The binder covered a largely hydrophobic surface of an Amphi-Trp domain-containing protein from Bacillaceae, made up of a helix and several β-strands. In the starting model, the 66-residue minibinder laid its helix against this surface and paired each of its two strands with a target strand.

Target sequence: MEQEKPTKKVLIDHEEKQSVIEFATMLEKMAKKLKEDGKFTFAQGEEYVEVSPSNQLKVEYEYEVKGNKHEFEIEFKWNSQENKTRPMDIK

Starting binder: NSRNDRVAAFAAELEKAARIVIALAAEAGVDGLTPAYRIEFEDDDDDDGTQTLRIRVTFEDDDDDQ

The predicted pose of the binder on its target:
Amino acid sequence: MEQEKPTKKVLIDHEEKQSVIEFATMLEKMAKKLKEDGKFTFAQGEEYVEVSPSNQLKVEYEYEVKGNKHEFEIEFKWNSQENKTRPMDIK
Amino acid sequence: NSRNDRVAAFAAELEKAARIVIALAAEAGVDGLTPAYRIEFEDDDDDDGTQTLRIRVTFEDDDDDQ
């Protein structure tokens, strides 16, 4: 009997080509929703995924050039559960 | 208002990212660039409940055939 749990669940994994201005506008919309609502939601077809940071945000930036290919990556991390719902056991 | 501080920090980082993407496009704003965007959102349901939003932008320069 093993107690291993899945470590990750991928809620969104999406790739597309868009103009840089359209993508930058999407990032600005996300920021606007955060300022107004404290959250934003990805909607793709019938899938809805809410993004609501609840704790201190960690942000990492990485820019890499491999020959003629430029890659820019941003990673945002936070803890999504402030009050862990695990049962407390006192013995 | 520590909750507002966390949201404001996230929003500020997104606005910075948008400016960086625009600046990279302006510098690499040559004909034929075709940026590809990958967005991943992961929920690490361990006892910490860490969520990760990852955004990757790839600019492929079309000058590879000079």

All structures and binding effects described here came from computation rather than experiment.

## Candidate 1: Ile39

Phenylalanine in place of Ile39, in the binder's first strand, was predicted to be neutral. The ring kept isoleucine's contact with target Phe42 and also reached Phe23, Met26, Leu27 and Met30. The extra packing brought no evident benefit, so the starting design was retained.

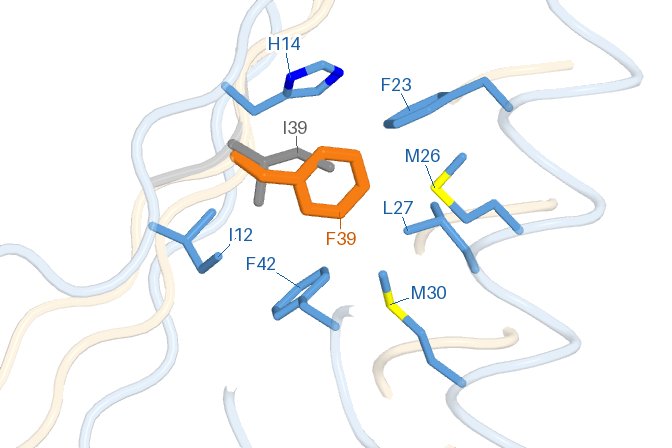
Phenylalanine (orange) in place of Ile39 (gray), with target residues including Phe23, Met30 and Phe42 in blue. Only one of the repeated predictions is pictured each time, with dashes for its possible hydrogen bonds; the text goes by what most predictions agree on, which may be fewer bonds.

## Candidate 2: Ala17

Glycine in place of Ala17, in the binder's helix, was predicted to be harmless but was not adopted. Alanine's methyl group had rested on target Ile74, which glycine only grazed, suggesting that this small contact was dispensable.

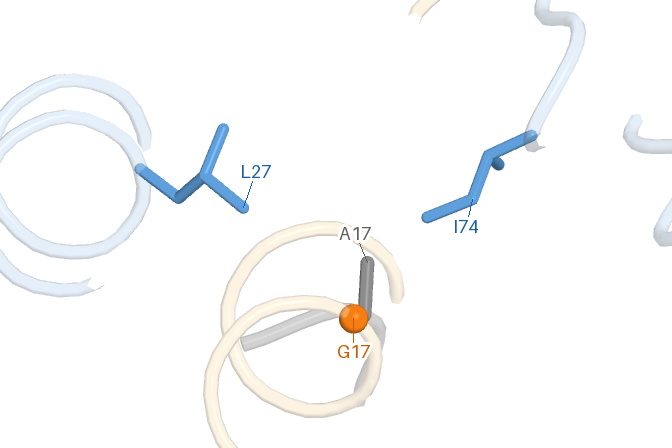
Glycine in place of Ala17, with target Leu27 and Ile74.

## Candidate 3: Leu14, Ile20, Glu42

Valine in place of Leu14, glutamate in place of Ile20 and aspartate in place of Glu42 together left predicted binding about the same. On the helix, valine traded target Met30 for Leu27, and glutamate lost target Tyr61. On the first strand, aspartate preserved the salt bridge to target Lys8. None was kept.

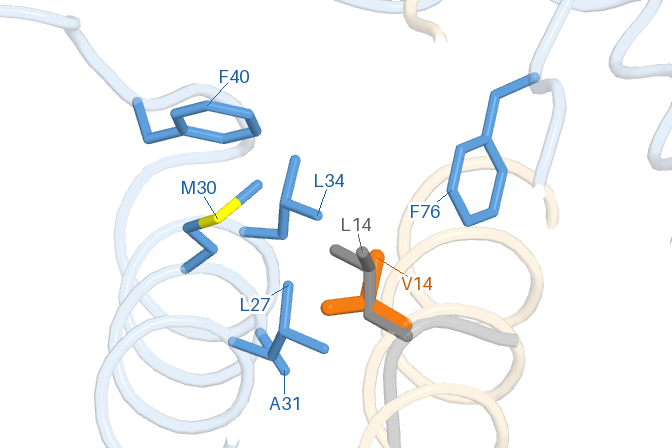
Valine in place of Leu14, with target Leu27, Met30, Ala31 and Phe76.

## Candidate 4: Pro35

Valine in place of Pro35, in the first strand, came out ahead in the prediction and was carried forward. Proline had touched target Val20, whereas valine lay against Gln18 and Phe23 and formed a backbone hydrogen bond with Glu16.

The strand pairing shifted by two residues: binder Tyr37 moved from target Glu16 to His14, and binder Leu33 and Asp31 gained backbone bonds to target Gln18 and Val20, respectively. Proline lacks the amide hydrogen used in sheet pairing, so its removal probably allowed this longer seam.

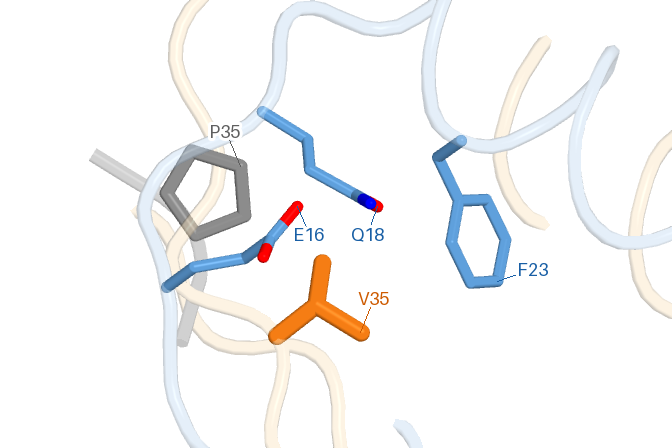
Valine in place of Pro35, with the old binder overlaid on the new pose beside target Glu16, Gln18 and Phe23.

## Candidate 5: Asp44

Glutamate in place of Asp44 was predicted to be neutral and was dropped. In the loop between the binder's strands, aspartate had only brushed target Pro6, and the longer acid found no lasting partner.

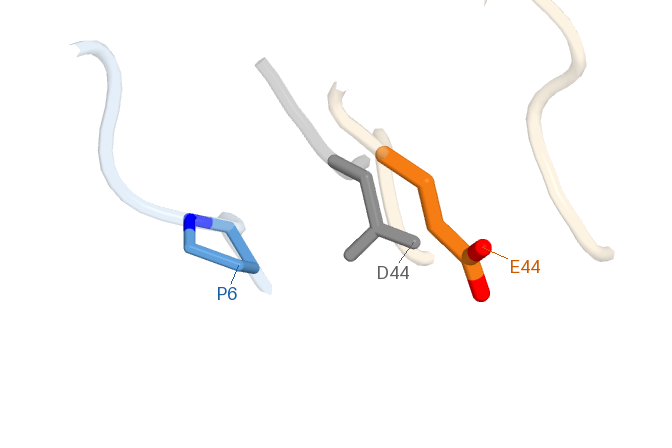
Glutamate in place of Asp44, with target Pro6.

## Candidate 6: Gly49

Asparagine in place of Gly49, at the start of the second strand, came out level in the prediction, so glycine stayed. Both residues bonded to target Ser80 through the backbone, an interaction that needs no side chain.

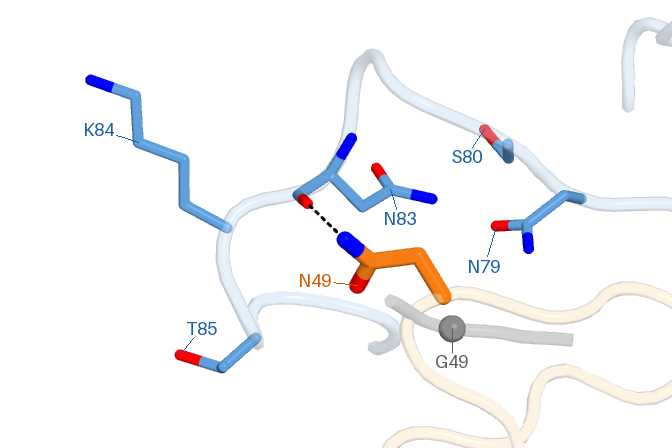
Asparagine in place of Gly49, with target Asn79, Ser80 and Asn83.

## Candidate 7: Phe10

With methionine in place of Phe10, in the helix, predicted binding was stronger, and this became the best design so far. Methionine retained target Leu34, Val51, Pro53 and Phe76 but gave up Leu57 and Trp78, while binder Arg54 lost its salt bridge to target Glu73. A flexible chain may have fitted this hydrophobic pocket more easily than a rigid ring, although the contacts alone did not explain the gain.

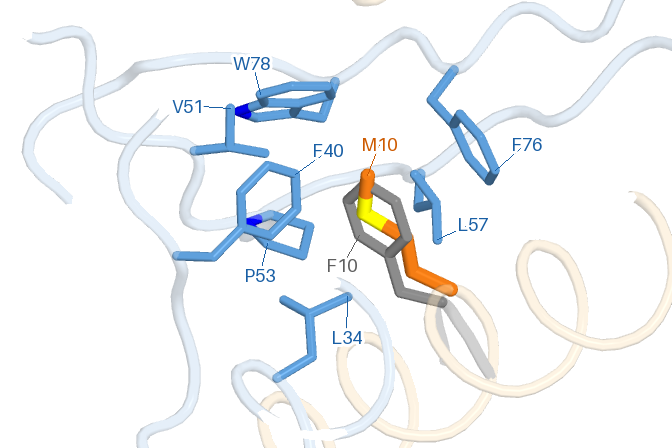
Methionine in place of Phe10, with target Leu34, Val51, Pro53 and Phe76.

## Candidate 8: Tyr37

Leucine in place of Tyr37, in the first strand, was expected neither to help nor to hurt. It lost tyrosine's hydrogen bond to target Gln18 and its contacts with Met26 and Met30. Keeping target Phe42 and the backbone bond to His14, while adding Ile12, may have compensated. Tyrosine was retained.

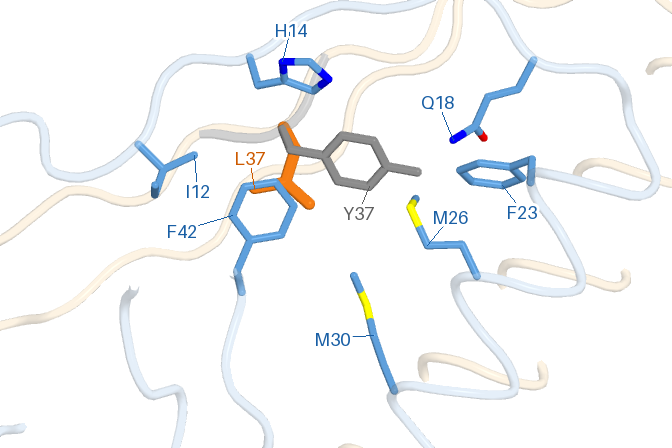
Leucine in place of Tyr37, with target Ile12, Gln18, Met26 and Phe42.

## Candidate 9: Val7, Gly32, Ile39

Alanine in place of Val7, leucine in place of Gly32 and glutamine in place of Ile39 were jointly predicted to be beneficial, and all were carried forward. On the helix, alanine still met target Leu34 and Gly38. On the first strand, leucine leaned on target Lys17, where glycine had offered no side chain, and binder Thr34 gained a hydrogen bond to that lysine.

Glutamine kept the backbone bonds and packing with target Leu11 and Ile12 but lost Phe42 and Val49. The new contacts around target Lys17 may have helped, but no single edit could be credited.

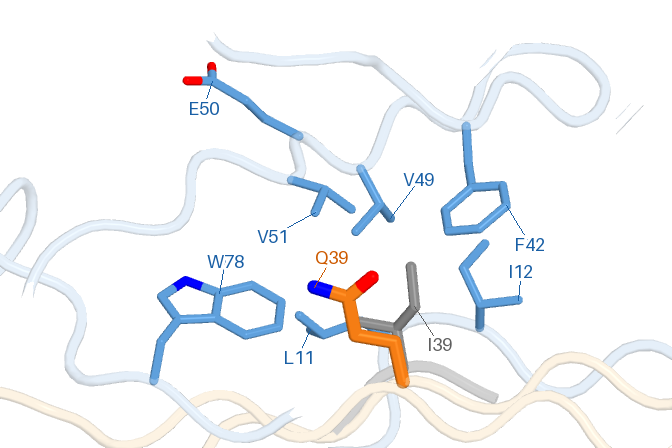
Glutamine in place of Ile39, with target Leu11, Ile12, Phe42 and Val49.

## Candidate 10: Asp43

Tyrosine in place of Asp43, in the loop between the strands, made little difference to predicted binding and was set aside. The salt bridge to target Lys84 gave way to packing against Thr7, Lys84 and Thr85, plus hydrogen bonding to Thr85, apparently an even trade.

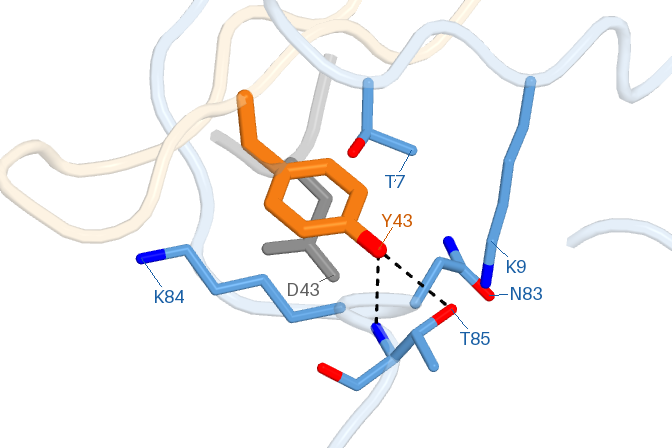
Tyrosine in place of Asp43, with target Thr7, Lys84 and Thr85.

## Candidate 11: Ala18, Thr34, Leu53

Methionine in place of Ala18, arginine in place of Thr34 and arginine in place of Leu53 were together predicted to be harmful and were discarded. Methionine reached from the helix to target Glu28. Arg34 gained a salt bridge to target Glu15 but replaced a hydrogen bond to Lys17 with a close approach of like charges.

On the second strand, Arg53 put a charge among target Phe42, Phe76 and Trp78, where leucine had matched the nonpolar surroundings. That burial was a plausible cost, though it was not tested alone.

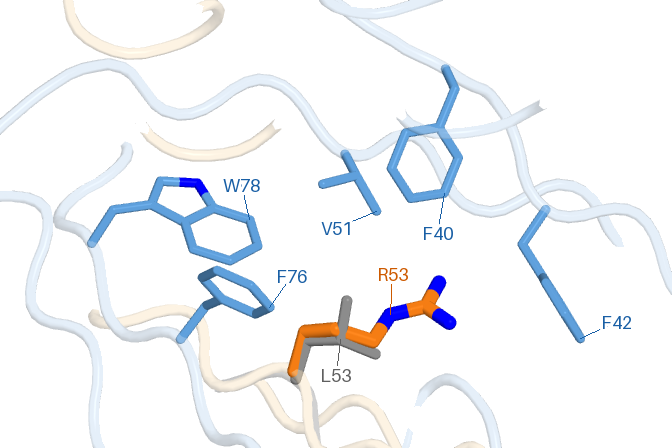
Arginine in place of Leu53, with target Phe42, Phe76 and Trp78.

## Candidate 12: Glu13

Histidine in place of Glu13, in the helix, was predicted to be harmless but was not kept. Both residues touched target Val59 and Phe76 and hydrogen-bonded to Tyr61, so the negative charge seemed unnecessary.

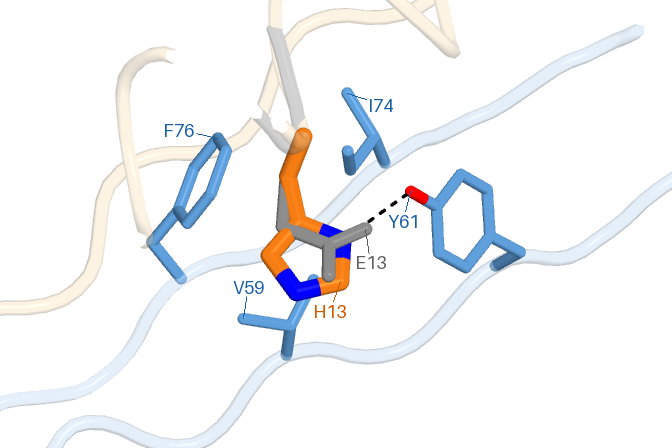
Histidine in place of Glu13, with target Val59, Tyr61 and Phe76.

## Candidate 13: Asp61

With proline in place of Asp61, just past the second strand, predicted binding hardly moved. Proline still lay against target Asn68 and His70 but lost the hydrogen bonds to both, which perhaps mattered little at this edge. Aspartate stayed.

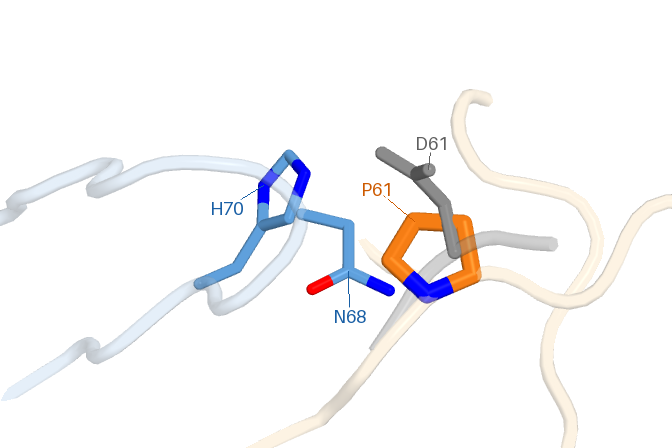
Proline in place of Asp61, with target Asn68 and His70.

## Candidate 14: Asp64

Tyrosine in place of Asp64, in the binder's tail, was predicted to be neutral and was left out. Aspartate had no consistent partner and tyrosine merely skimmed target Asn68, as befitted a position outside the main interface.

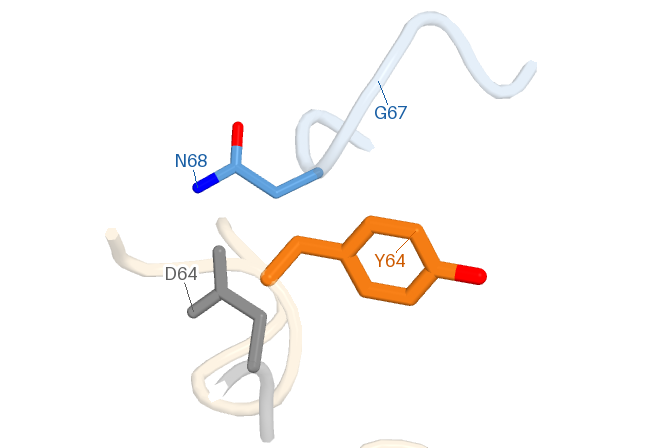
Tyrosine in place of Asp64, with target Gly67 and Asn68.

## Candidate 15: Leu24, Phe41, Val57

Lysine in place of Leu24, tyrosine in place of Phe41 and leucine in place of Val57 came out behind in the prediction, and the set was rejected. On the helix, lysine lost target Phe72. On the strands, leucine picked up that same ring, while tyrosine kept target Leu11 but lost Asn83.

Binder Ala17 and Ile20 also parted from target Ile74 and Tyr61, respectively, and binder Asp43 lost its salt bridge. The helix may have sat less snugly, but the responsible edit could not be identified.

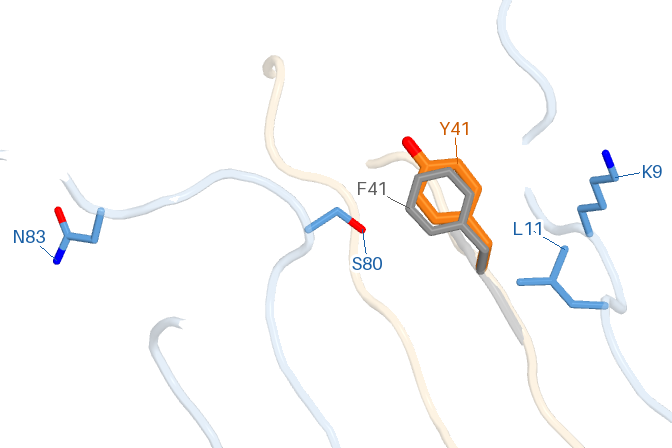
Tyrosine in place of Phe41, with target Lys9, Leu11 and Asn83.

## Candidate 16: Phe59

Tryptophan in place of Phe59, in the second strand, roughly matched the best design so far in the prediction and was not adopted. The larger ring reached beyond target His70 to Tyr63 and Phe72, but binder Leu24 lost its contact with Phe72, possibly cancelling the gain.

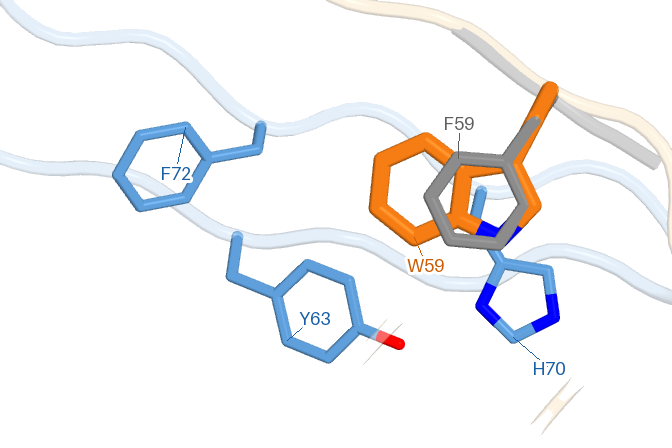
Tryptophan in place of Phe59, with target Tyr63, His70 and Phe72.

## Candidate 17: Ile22, Val35, Phe59

With histidine in place of Ile22, leucine in place of Val35 and glutamate in place of Phe59, predicted binding was far weaker, and none was kept. Histidine lost target Val20 and leucine lost target Gln18. Glutamate stayed paired with target His70 but brought a charge to an aromatic neighborhood.

Along the helix, binder Lys16 and Ile20 lost target Tyr61, and binder Ala17 lost target Ile74. Since the backbone pairing survived, poorer side-chain fit was a likely cause, though each edit's share remained unknown.

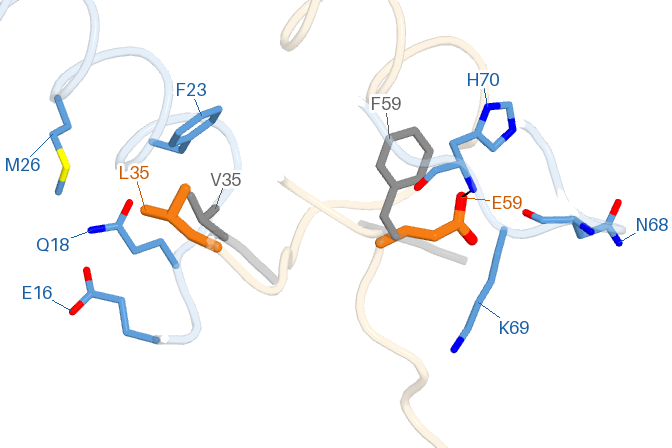
Leucine in place of Val35 and glutamate in place of Phe59, with target Glu16, Gln18, Phe23 and His70.

## What the predictions favored

Candidate 9 was the overall best, with predicted binding far stronger than at the start. It carried Ala7, Met10, Leu32, Val35 and Gln39, and its interface was modelled with confidence.

Final binder: NSRNDRAAAMAAELEKAARIVIALAAEAGVDLLTVAYRQEFEDDDDDDGTQTLRIRVTFEDDDDDQ

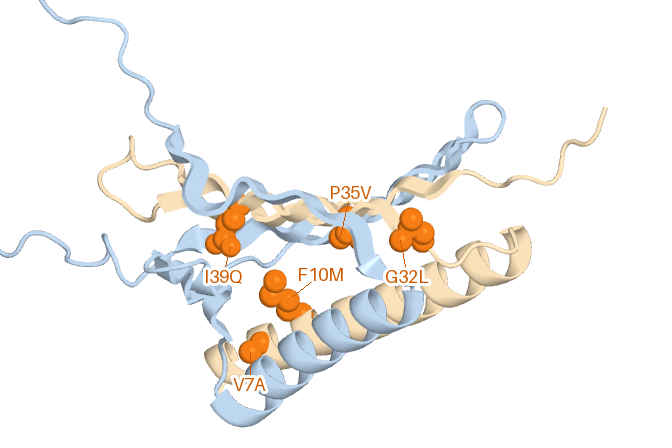
The final complex, with the target pale blue, the binder pale orange and side chains that differ from the start as orange spheres.

The predictions favored a binder that paired with two target strands, one running from about Thr7 to Val20 and the other from Asn68 to Ser80. Valine at binder position 35 suited the first pairing better than proline. Along the second, nonpolar binder Leu53, Ile55 and Val57 faced target Phe23, Phe42, Ile74, Phe76 and Trp78.

On the binder's helix, methionine was preferred to phenylalanine at position 10. Hydrophobic residues at 14, 20, 21, 22 and 24 covered the adjoining surface, while position 13 accepted either glutamate or histidine as a hydrogen-bond partner for target Tyr61.

Larger aromatic side chains at binder positions 39 and 59, and edits to the loop between the strands or to the tail, offered no predicted advantage. The predictions argued against proline at 35 and, more tentatively because these edits came in groups, against charges at 24, 53 and 59 and combinations that loosened the helix from target Tyr61 and Ile74.